# Computed edits to a nanobody against a CSD domain-containing protein

The binder covers an aromatic face of the target, a CSD domain-containing protein. Cold-shock domains typically use such a face to bind single-stranded nucleic acids. Structures and outcomes alike are computed here, not measured, so every effect below is a likely but untested prediction.

Target sequence: MATVKGTVKWFNSRKGFGFINSEEGTDIFVHYTALSGRDDEYKTLNENDKVEFEIVEGQKGPQASNVVVTEKAPPNPYNSGGKRDFRF

Starting nanobody: QVQLVESGGGLVQAGGSLRLSCAASGRGFFIVEDGWFRQAPGKEREFVAVVTWGGRFIDYAHSVKGRFTISRDNAKNTVYLQMNSLKPEDTAVYYCAVEVVTNRGGTYAYWGQGTQVTVSS

Here is the predicted structure of the unmutated complex.
Amino acid sequence: MATVKGTVKWFNSRKGFGFINSEEGTDIFVHYTALSGRDDEYKTLNENDKVEFEIVEGQKGPQASNVVVTEKAPPNPYNSGGKRDFRF
Amino acid sequence: QVQLVESGGGLVQAGGSLRLSCAASGRGFFIVEDGWFRQAPGKEREFVAVVTWGGRFIDYAHSVKGRFTISRDNAKNTVYLQMNSLKPEDTAVYYCAVEVVTNRGGTYAYWGQGTQVTVSS
Repeated sequence: MATVKGTVKWFNSRKGFGFINSEEGTDIFVHYTALSGRDDEYKTLNENDKVEFEIVEGQKGPQASNVVVTEKAPPNPYNSGGKRDFRF
Repeated sequence: QVQLVESGGGLVQAGGSLRLSCAASGRGFFIVEDGWFRQAPGKEREFVAVVTWGGRFIDYAHSVKGRFTISRDNAKNTVYLQMNSLKPEDTAVYYCAVEVVTNRGGTYAYWGQGTQVTVSS
């Protein structure tokens, strides 16, 4: 199986992207469109969530696909996912 | 490296319309956010509009809301600014900006060289 395990390093819920630290030792880009679940739900990840996913290679580089949260991080209102800095 | 090509500026009469385009090219990056900014002579650069990749979040400056529309064509890697009901105070150099991430990590902002929009009364 091409499934990889990892831990969410960070995720910006508003912008809809972040990085997963894979157990294979690399950081993998994840966009919210790669998260499993219903299309009508607001898909997000939280820092320290445990996930399983597949790595897809392309011209943009590797990215996560079919991401499933296998263990949610403990509740922490401070970690809402909107705290990454931005260039604008 | 990200390369941006802006187009669509020009001279238009008040009440008219223009459509600006900003095409991004290059390899090894993911665009996560696109924006438009503008700068009139003697003024600071100001925010006009922003869209996240995938459309999760869209926002506009109050002065352009209802008249301008930002959109994105993912297949062409191009962001657009449709400007309707143009006013003389919309006269400015318009800049596109993109926020990208690479497969090596890190986020970077890239800016276009700008395109002039002039609205005559």

Numbering runs sequentially along each chain. On the target, strand residues W10, F17, F19, F29 and H31 offer rings, loop residues R14, K15 and K60 add positive charge, and D85 supplies an acid. On the starting nanobody, CDR1 residue F30 lies over target F29, K60, G61 and Q63, while E33 and E99 form salt bridges with target K15. CDR2 follows the loops around target Y32 and Y42, and CDR3 residue V101 sits among F17, F19 and F29. Each variant below is made from the running best at that point and compared with it.

## R to G at position 56

In CDR2, binder R56 hydrogen-bonds to the backbone of target S13 and K43 and lies against Y32 and Y42. The variant scores far below the running best, which stays unchanged. The model no longer settles on a pose. Glycine has no side chain to replace any of these contacts, which probably explains the loss.

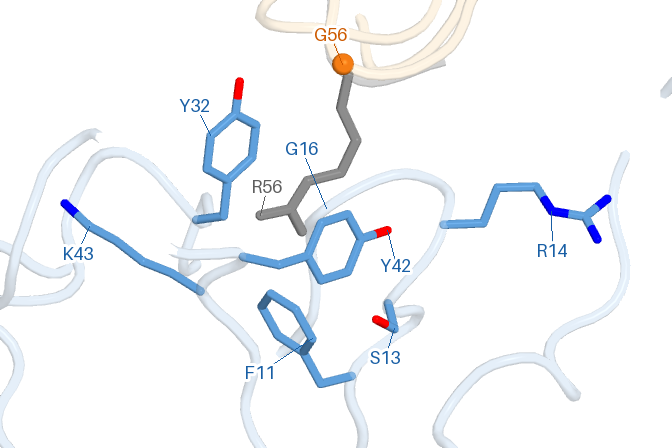
R to G at binder position 56 (old side chain gray, new residue orange), laid onto the earlier design's pose, with target residues including S13, Y32, Y42 and K43 in blue. Each close-up shows one of several predicted models, with close polar atoms joined by dashes; the text goes by what most predictions agree on, which may be fewer bonds.

## Y to S at position 108

Binder Y108, in CDR3, has no steady contact with the target. Predicted affinity hardly moves, and the running best is kept. S108 makes no steady contact either. Small changes elsewhere, such as E99 reaching target F86 while T107 leaves F17, seem to balance out.

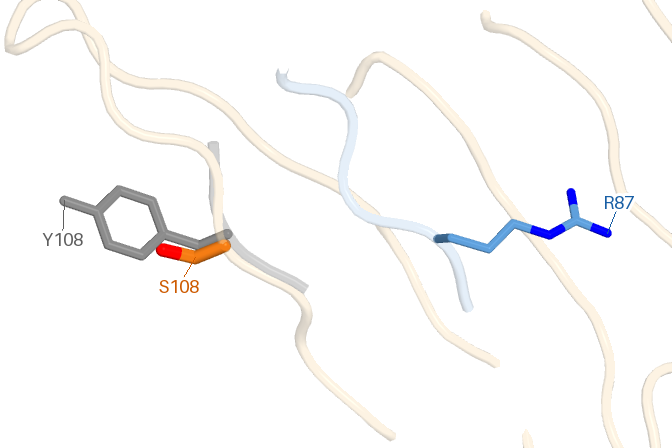
Y to S at binder position 108, with target R87 nearby.

## F to R at position 29, F to H at position 57

Binder F29 in CDR1 only grazes target K60, and F57 in CDR2 lies against target R14. Together the edits are expected to hurt, and neither is carried forward. R29 still just grazes K60, while H57 keeps R14 and adds a hydrogen bond to it. Binder G28, however, loses its backbone hydrogen bond with Q59. Placing arginine near a lysine may be unfavorable, but the pair leaves the cause open.

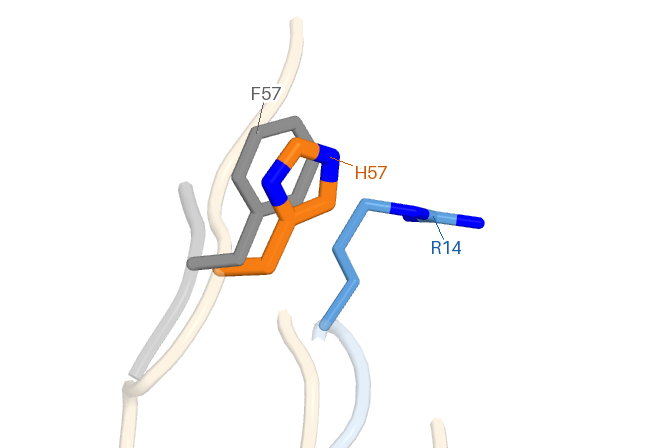
F to H at binder position 57, beside target R14.

## F to P at position 30

Binder F30, in CDR1, covers target F29, K60, G61 and Q63. The variant scores below the running best, which remains in place. The pose shifts, and P30 keeps only K60. R56 gains G16 and G105 gains a backbone hydrogen bond to W10, apparently without making up the difference. Proline lacks the aromatic ring that covered this patch, a likely reason for the drop.

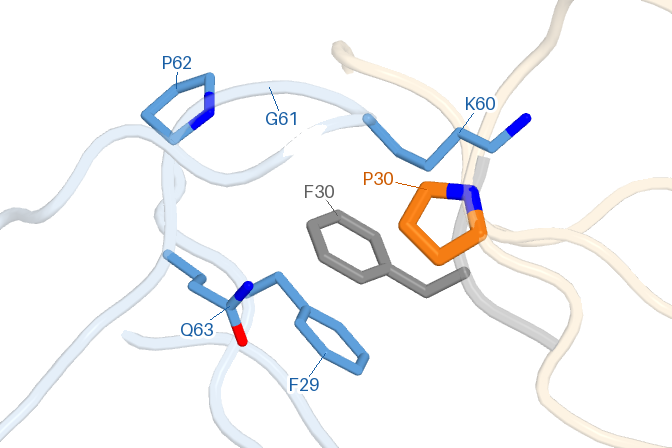
F to P at binder position 30, with target F29, K60, G61, P62 and Q63.

## F to M at position 57

Here F57, in CDR2, again starts against target R14. Predicted affinity stays about level, so the running best does not change. M57 keeps the contact with R14, and E99 newly touches F86. Methionine is also large and nonpolar, which may be why it substitutes without much effect.

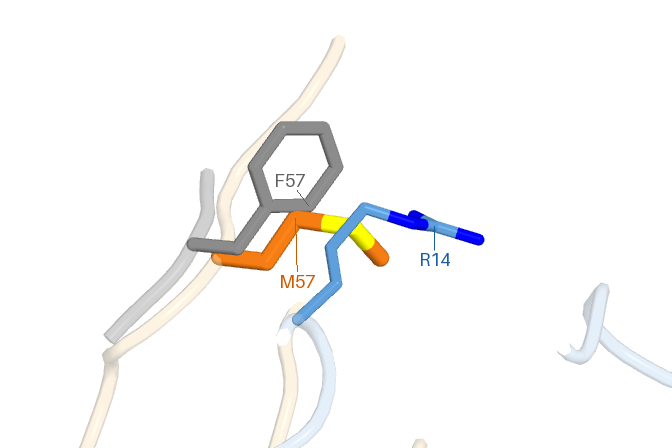
F to M at binder position 57, beside target R14.

## G to N at position 54

Binder G54, in CDR2, makes a backbone hydrogen bond to target Y32. This edit is expected to hurt badly and is dropped. No dependable pose emerges for the variant. Asparagine puts a side chain where there was none, and the tight fit around Y32 may not have room for it.

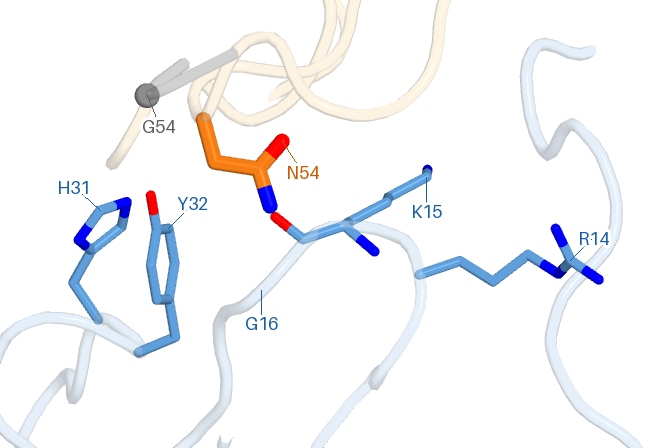
G to N at binder position 54, with target R14, K15, G16, H31 and Y32.

## R to S at position 56, E to G at position 99

Binder R56 holds the backbone of target S13 and K43 and touches Y32 and Y42; E99, in CDR3, forms a salt bridge with K15. With both replaced, the variant scores below the running best, which stands. The pose shifts, and neither new residue makes a steady contact. W53 also loses its backbone hydrogen bond to H31. Two long, charged side chains give way to small uncharged ones, which fits the decline, though their shares cannot be separated.

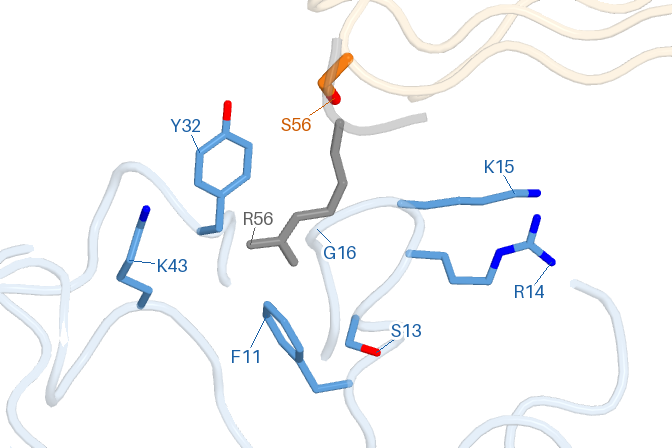
R to S at binder position 56, with target residues including S13, R14, Y32 and K43.

## V to F at position 32, N to S at position 103

Binder V32, in CDR1, touches target F17 and F29, and N103, in CDR3, lies on P62. Predicted affinity decreases for the pair, and the running best is retained. F32 adds H31, while S103 hydrogen-bonds to W10 and D27 in a shifted pose. In exchange, the backbone hydrogen bonds from G28 to Q59 and from W53 to H31 disappear. The new contacts may cost more than they return.

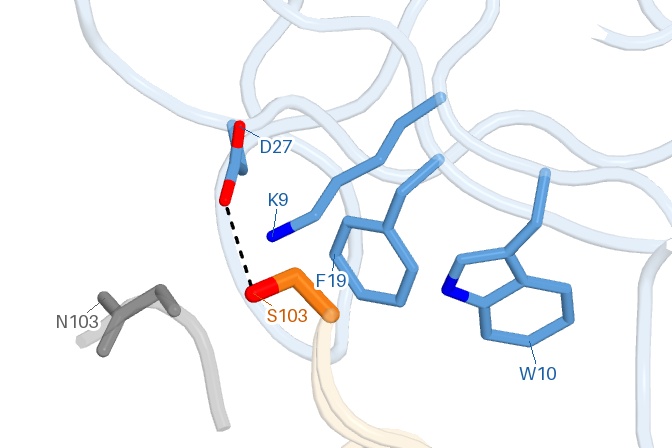
N to S at binder position 103, with the old binder laid onto the new pose, near target K9, W10, F19 and D27.

## E to Y at position 99

Binder E99 forms a salt bridge with target K15. Its replacement scores about the same as the running best and is not adopted. Y99 has no steady contact and the pose shifts, yet N103 gains W10 and F19 and R56 gains G16. Those additions may offset the lost charge pair.

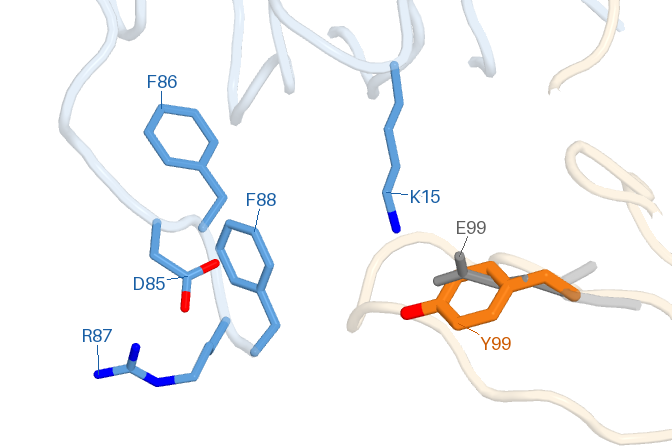
E to Y at binder position 99, with target K15, D85, F86, R87 and F88.

## W to L at position 53, T to R at position 107

In CDR2, binder W53 lies on target H31 and hydrogen-bonds to it through its backbone; in CDR3, T107 touches F17. The variant scores above the running best, and both edits are carried forward. L53 keeps both contacts with H31. R107 forms a salt bridge with D85, although it also sits near the like-charged K15. The new charge pair is a plausible source of the gain, but the edits are not tested apart.

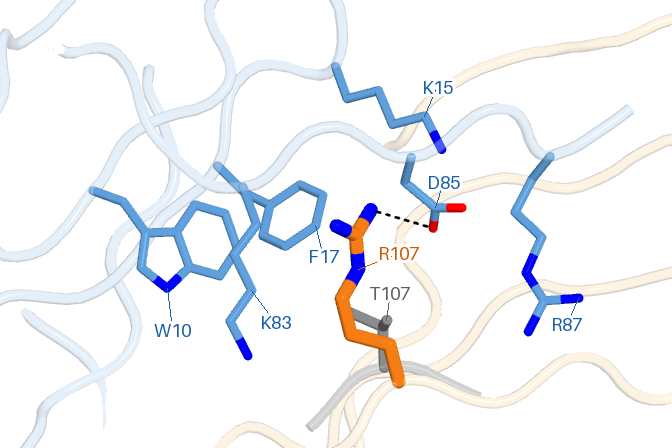
T to R at binder position 107, with target residues including K15, F17 and D85.

## G to A at position 54

Binder G54 still makes its backbone hydrogen bond to target Y32. Predicted affinity falls sharply, and glycine is kept. A54 touches Y32 but no longer makes that hydrogen bond, even as R56 gains one to Y42. The added methyl group, small as it is, may be too much here.

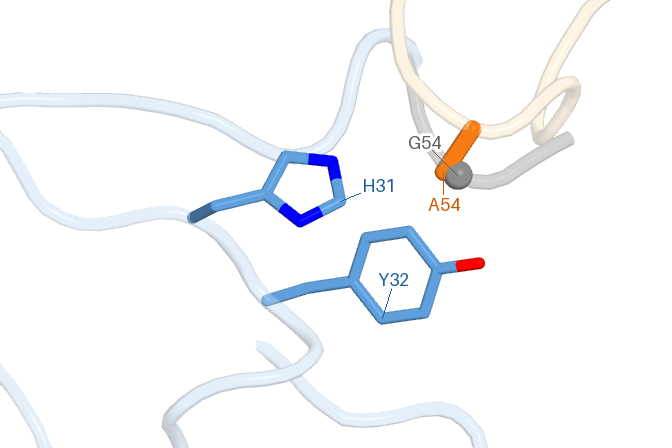
G to A at binder position 54, with target H31 and Y32.

## G to F at position 28, R to S at position 56

Binder G28, in CDR1, shares a backbone hydrogen bond with target Q59, and R56 holds S13 and K43 while touching R14, G16, Y32 and Y42. The combination lands far below the running best, and both edits are discarded. The model offers no trustworthy pose. Serine is too short to span R56's contacts, which may contribute; the effect of F28 cannot be singled out.

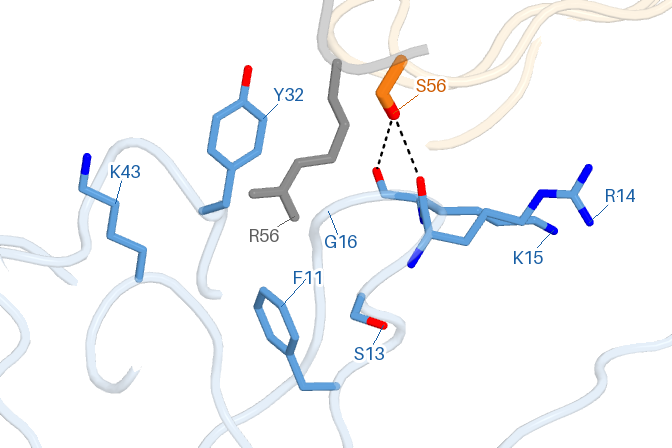
R to S at binder position 56, with target residues including S13, R14, Y32 and K43.

## F to Y at position 30, L to V at position 53

Binder F30 covers target F29, K60, G61 and Q63, and L53 both touches H31 and hydrogen-bonds to it through its backbone. Together these edits are expected to hurt, so F30 and L53 remain. Y30 gains a hydrogen bond to the backbone of P62 but loses Q63. V53 keeps its hydrogen bond and gives up its side-chain contact with H31, perhaps because valine is shorter than leucine.

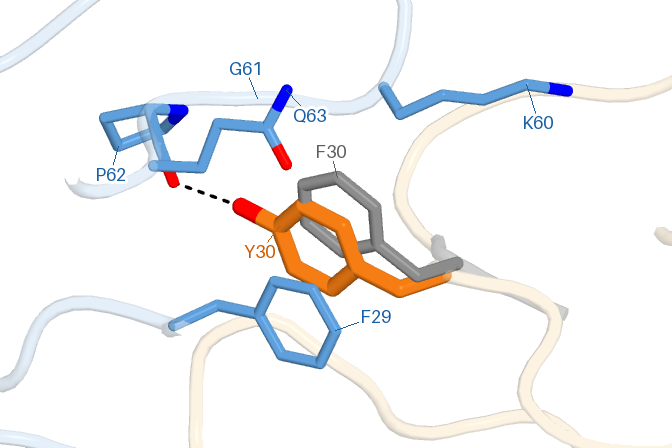
F to Y at binder position 30, with target F29, K60, G61, P62 and Q63.

## E to D at position 33, A to Q at position 97

Binder E33 forms a salt bridge with target K15, and A97, in CDR3, touches F88. The variant scores far below the running best, and neither edit is kept. D33 still pairs with K15, so the charge survives. Q97 has no steady contact, and R107 loses its salt bridge with D85. A polar side chain facing F88 may be a poor match, though the pair does not isolate it.

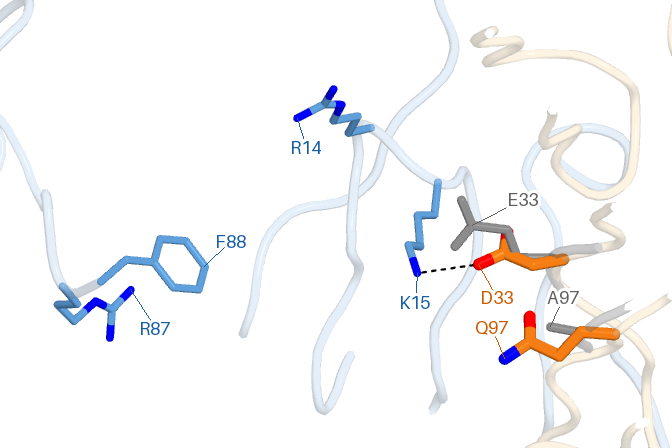
E to D at binder position 33 and A to Q at position 97, with target R14, K15, R87 and F88.

## E to Y at position 33, L to S at position 53

Binder E33 pairs with target K15, and L53 lies on H31. A large drop in predicted affinity follows, and the running best is unchanged. The variant has no reliable pose. It gives up both a negative charge facing K15 and a nonpolar side chain on H31; either loss could matter.

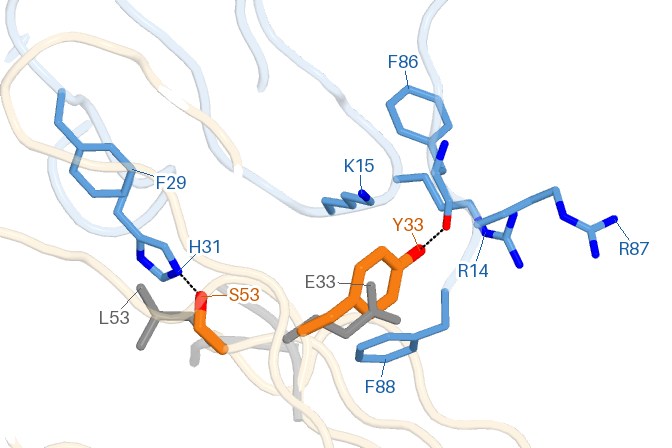
E to Y at binder position 33 and L to S at position 53, with target residues including K15 and H31.

## F to W at position 30, N to A at position 103

Binder F30 covers target F29, K60, G61 and Q63, while N103 only brushes several residues, among them D27 and P62. This variant scores above the running best, and both edits are carried forward. W30 keeps every contact, adds P62 and hydrogen-bonds to Q63. A103 makes the same faint contacts as before. Tryptophan's larger ring system is the likelier contributor, though the edits came together.

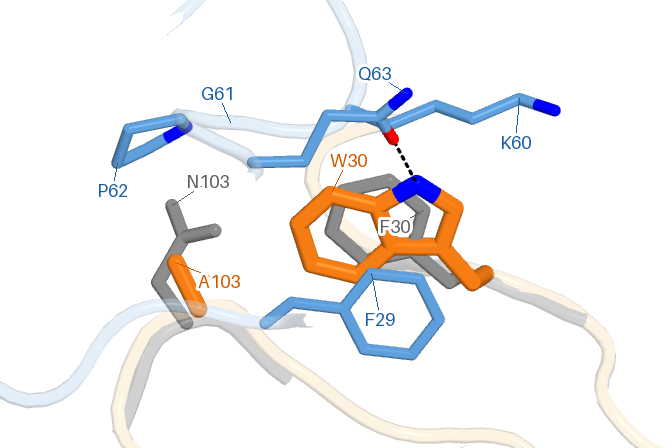
F to W at binder position 30 and N to A at position 103, with target F29, K60, G61, P62 and Q63.

## T to R at position 52, E to N at position 99

Binder T52, in CDR2, touches target K15; E99 forms a salt bridge with K15 and touches F86 and F88. The pair is expected to hurt severely and is rejected. The model finds no convincing pose. One edit brings a positive charge toward K15 and the other removes a negative one, so repulsion is a reasonable explanation.

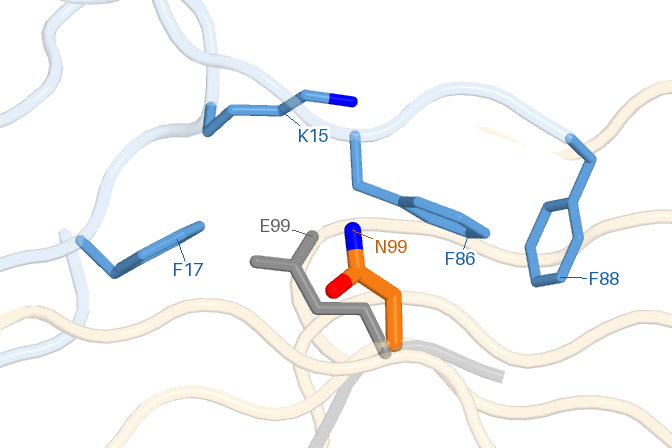
E to N at binder position 99, with target K15, F17, F86 and F88.

## D to S at position 34

Binder D34, in CDR1, has no steady contact with the target. Predicted affinity increases, and S34 is carried forward. The new serine makes no steady contact either, and G28 even loses its backbone hydrogen bond with Q59. The contacts do not explain this gain.

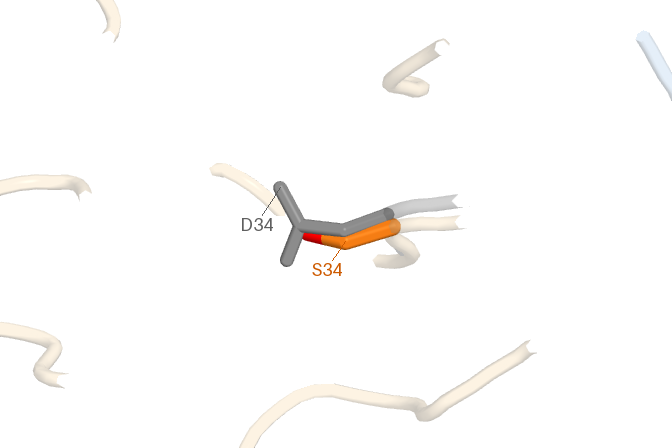
D to S at binder position 34, where no target residue is close enough to be drawn.

## R to D at position 27, L to Q at position 53

Binder R27, in CDR1, grazes target Q59, while L53 lies on H31 and hydrogen-bonds to it through its backbone. The variant scores far below the running best, which stays. Neither D27 nor Q53 has a steady contact, and V32 loses F29. Swapping a nonpolar side chain for a polar one on H31 may contribute, but R27's share is unknown.

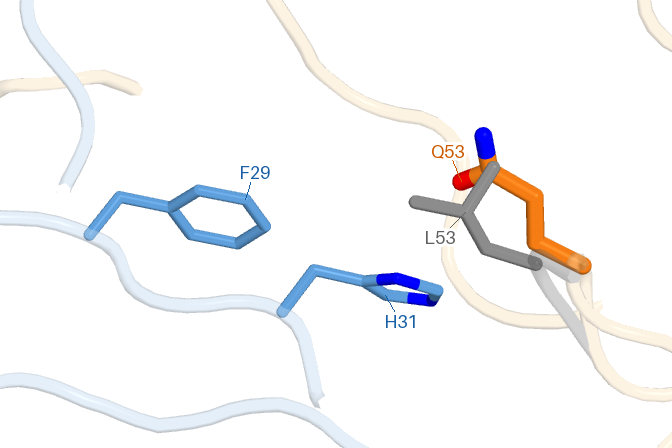
L to Q at binder position 53, with target F29 and H31.

## The final design

The overall best carries W30, S34, L53, A103 and R107, and it scores far above the starting nanobody.

Final nanobody: QVQLVESGGGLVQAGGSLRLSCAASGRGFWIVESGWFRQAPGKEREFVAVVTLGGRFIDYAHSVKGRFTISRDNAKNTVYLQMNSLKPEDTAVYYCAVEVVTARGGRYAYWGQGTQVTVSS

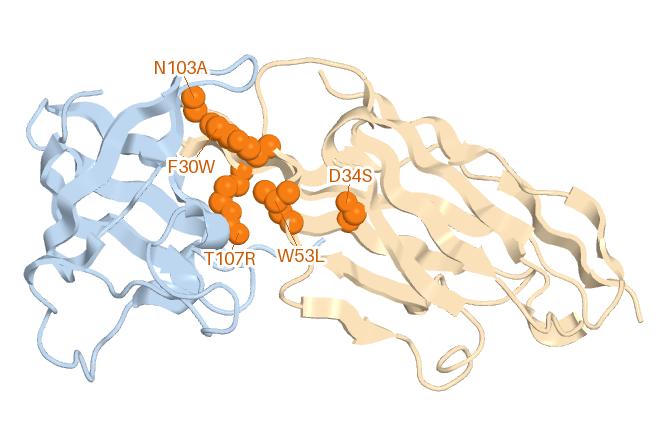
The whole final complex, target pale blue and binder pale orange, with side chains that differ from the start as orange spheres.

## What this target wants from a binder

The predictions favor a broad aromatic side chain at binder position 30, over target F29, K60, G61, P62 and Q63. Proline alone scores worse there; tryptophan's advantage over phenylalanine rests on a paired edit. Position 54 should stay glycine, since both alanine and asparagine are expected to hurt badly on their own. Position 56 wants arginine, whose long side chain reaches the backbone of S13 and K43. Glycine there fails alone, and serine appears only in losing pairs.

At position 53, leucine suits H31, while valine, serine and glutamine all appear in variants that score lower, always beside another edit. Around K15, acids at 33 and 99 make sensible charge partners, and added positive charge at 52 is best avoided. The evidence is mixed, however: tyrosine at 99 costs little in the starting design. Position 97 probably prefers a small nonpolar residue against F88. Position 57 accepts phenylalanine or methionine beside R14.

Some lessons remain open. R107 arrives in a favorable pair with a salt bridge to D85, but in the final pose it touches W10 instead and still sits near K15. Serine at 34 helps without touching the target, a reminder that interface contacts do not account for every predicted gain.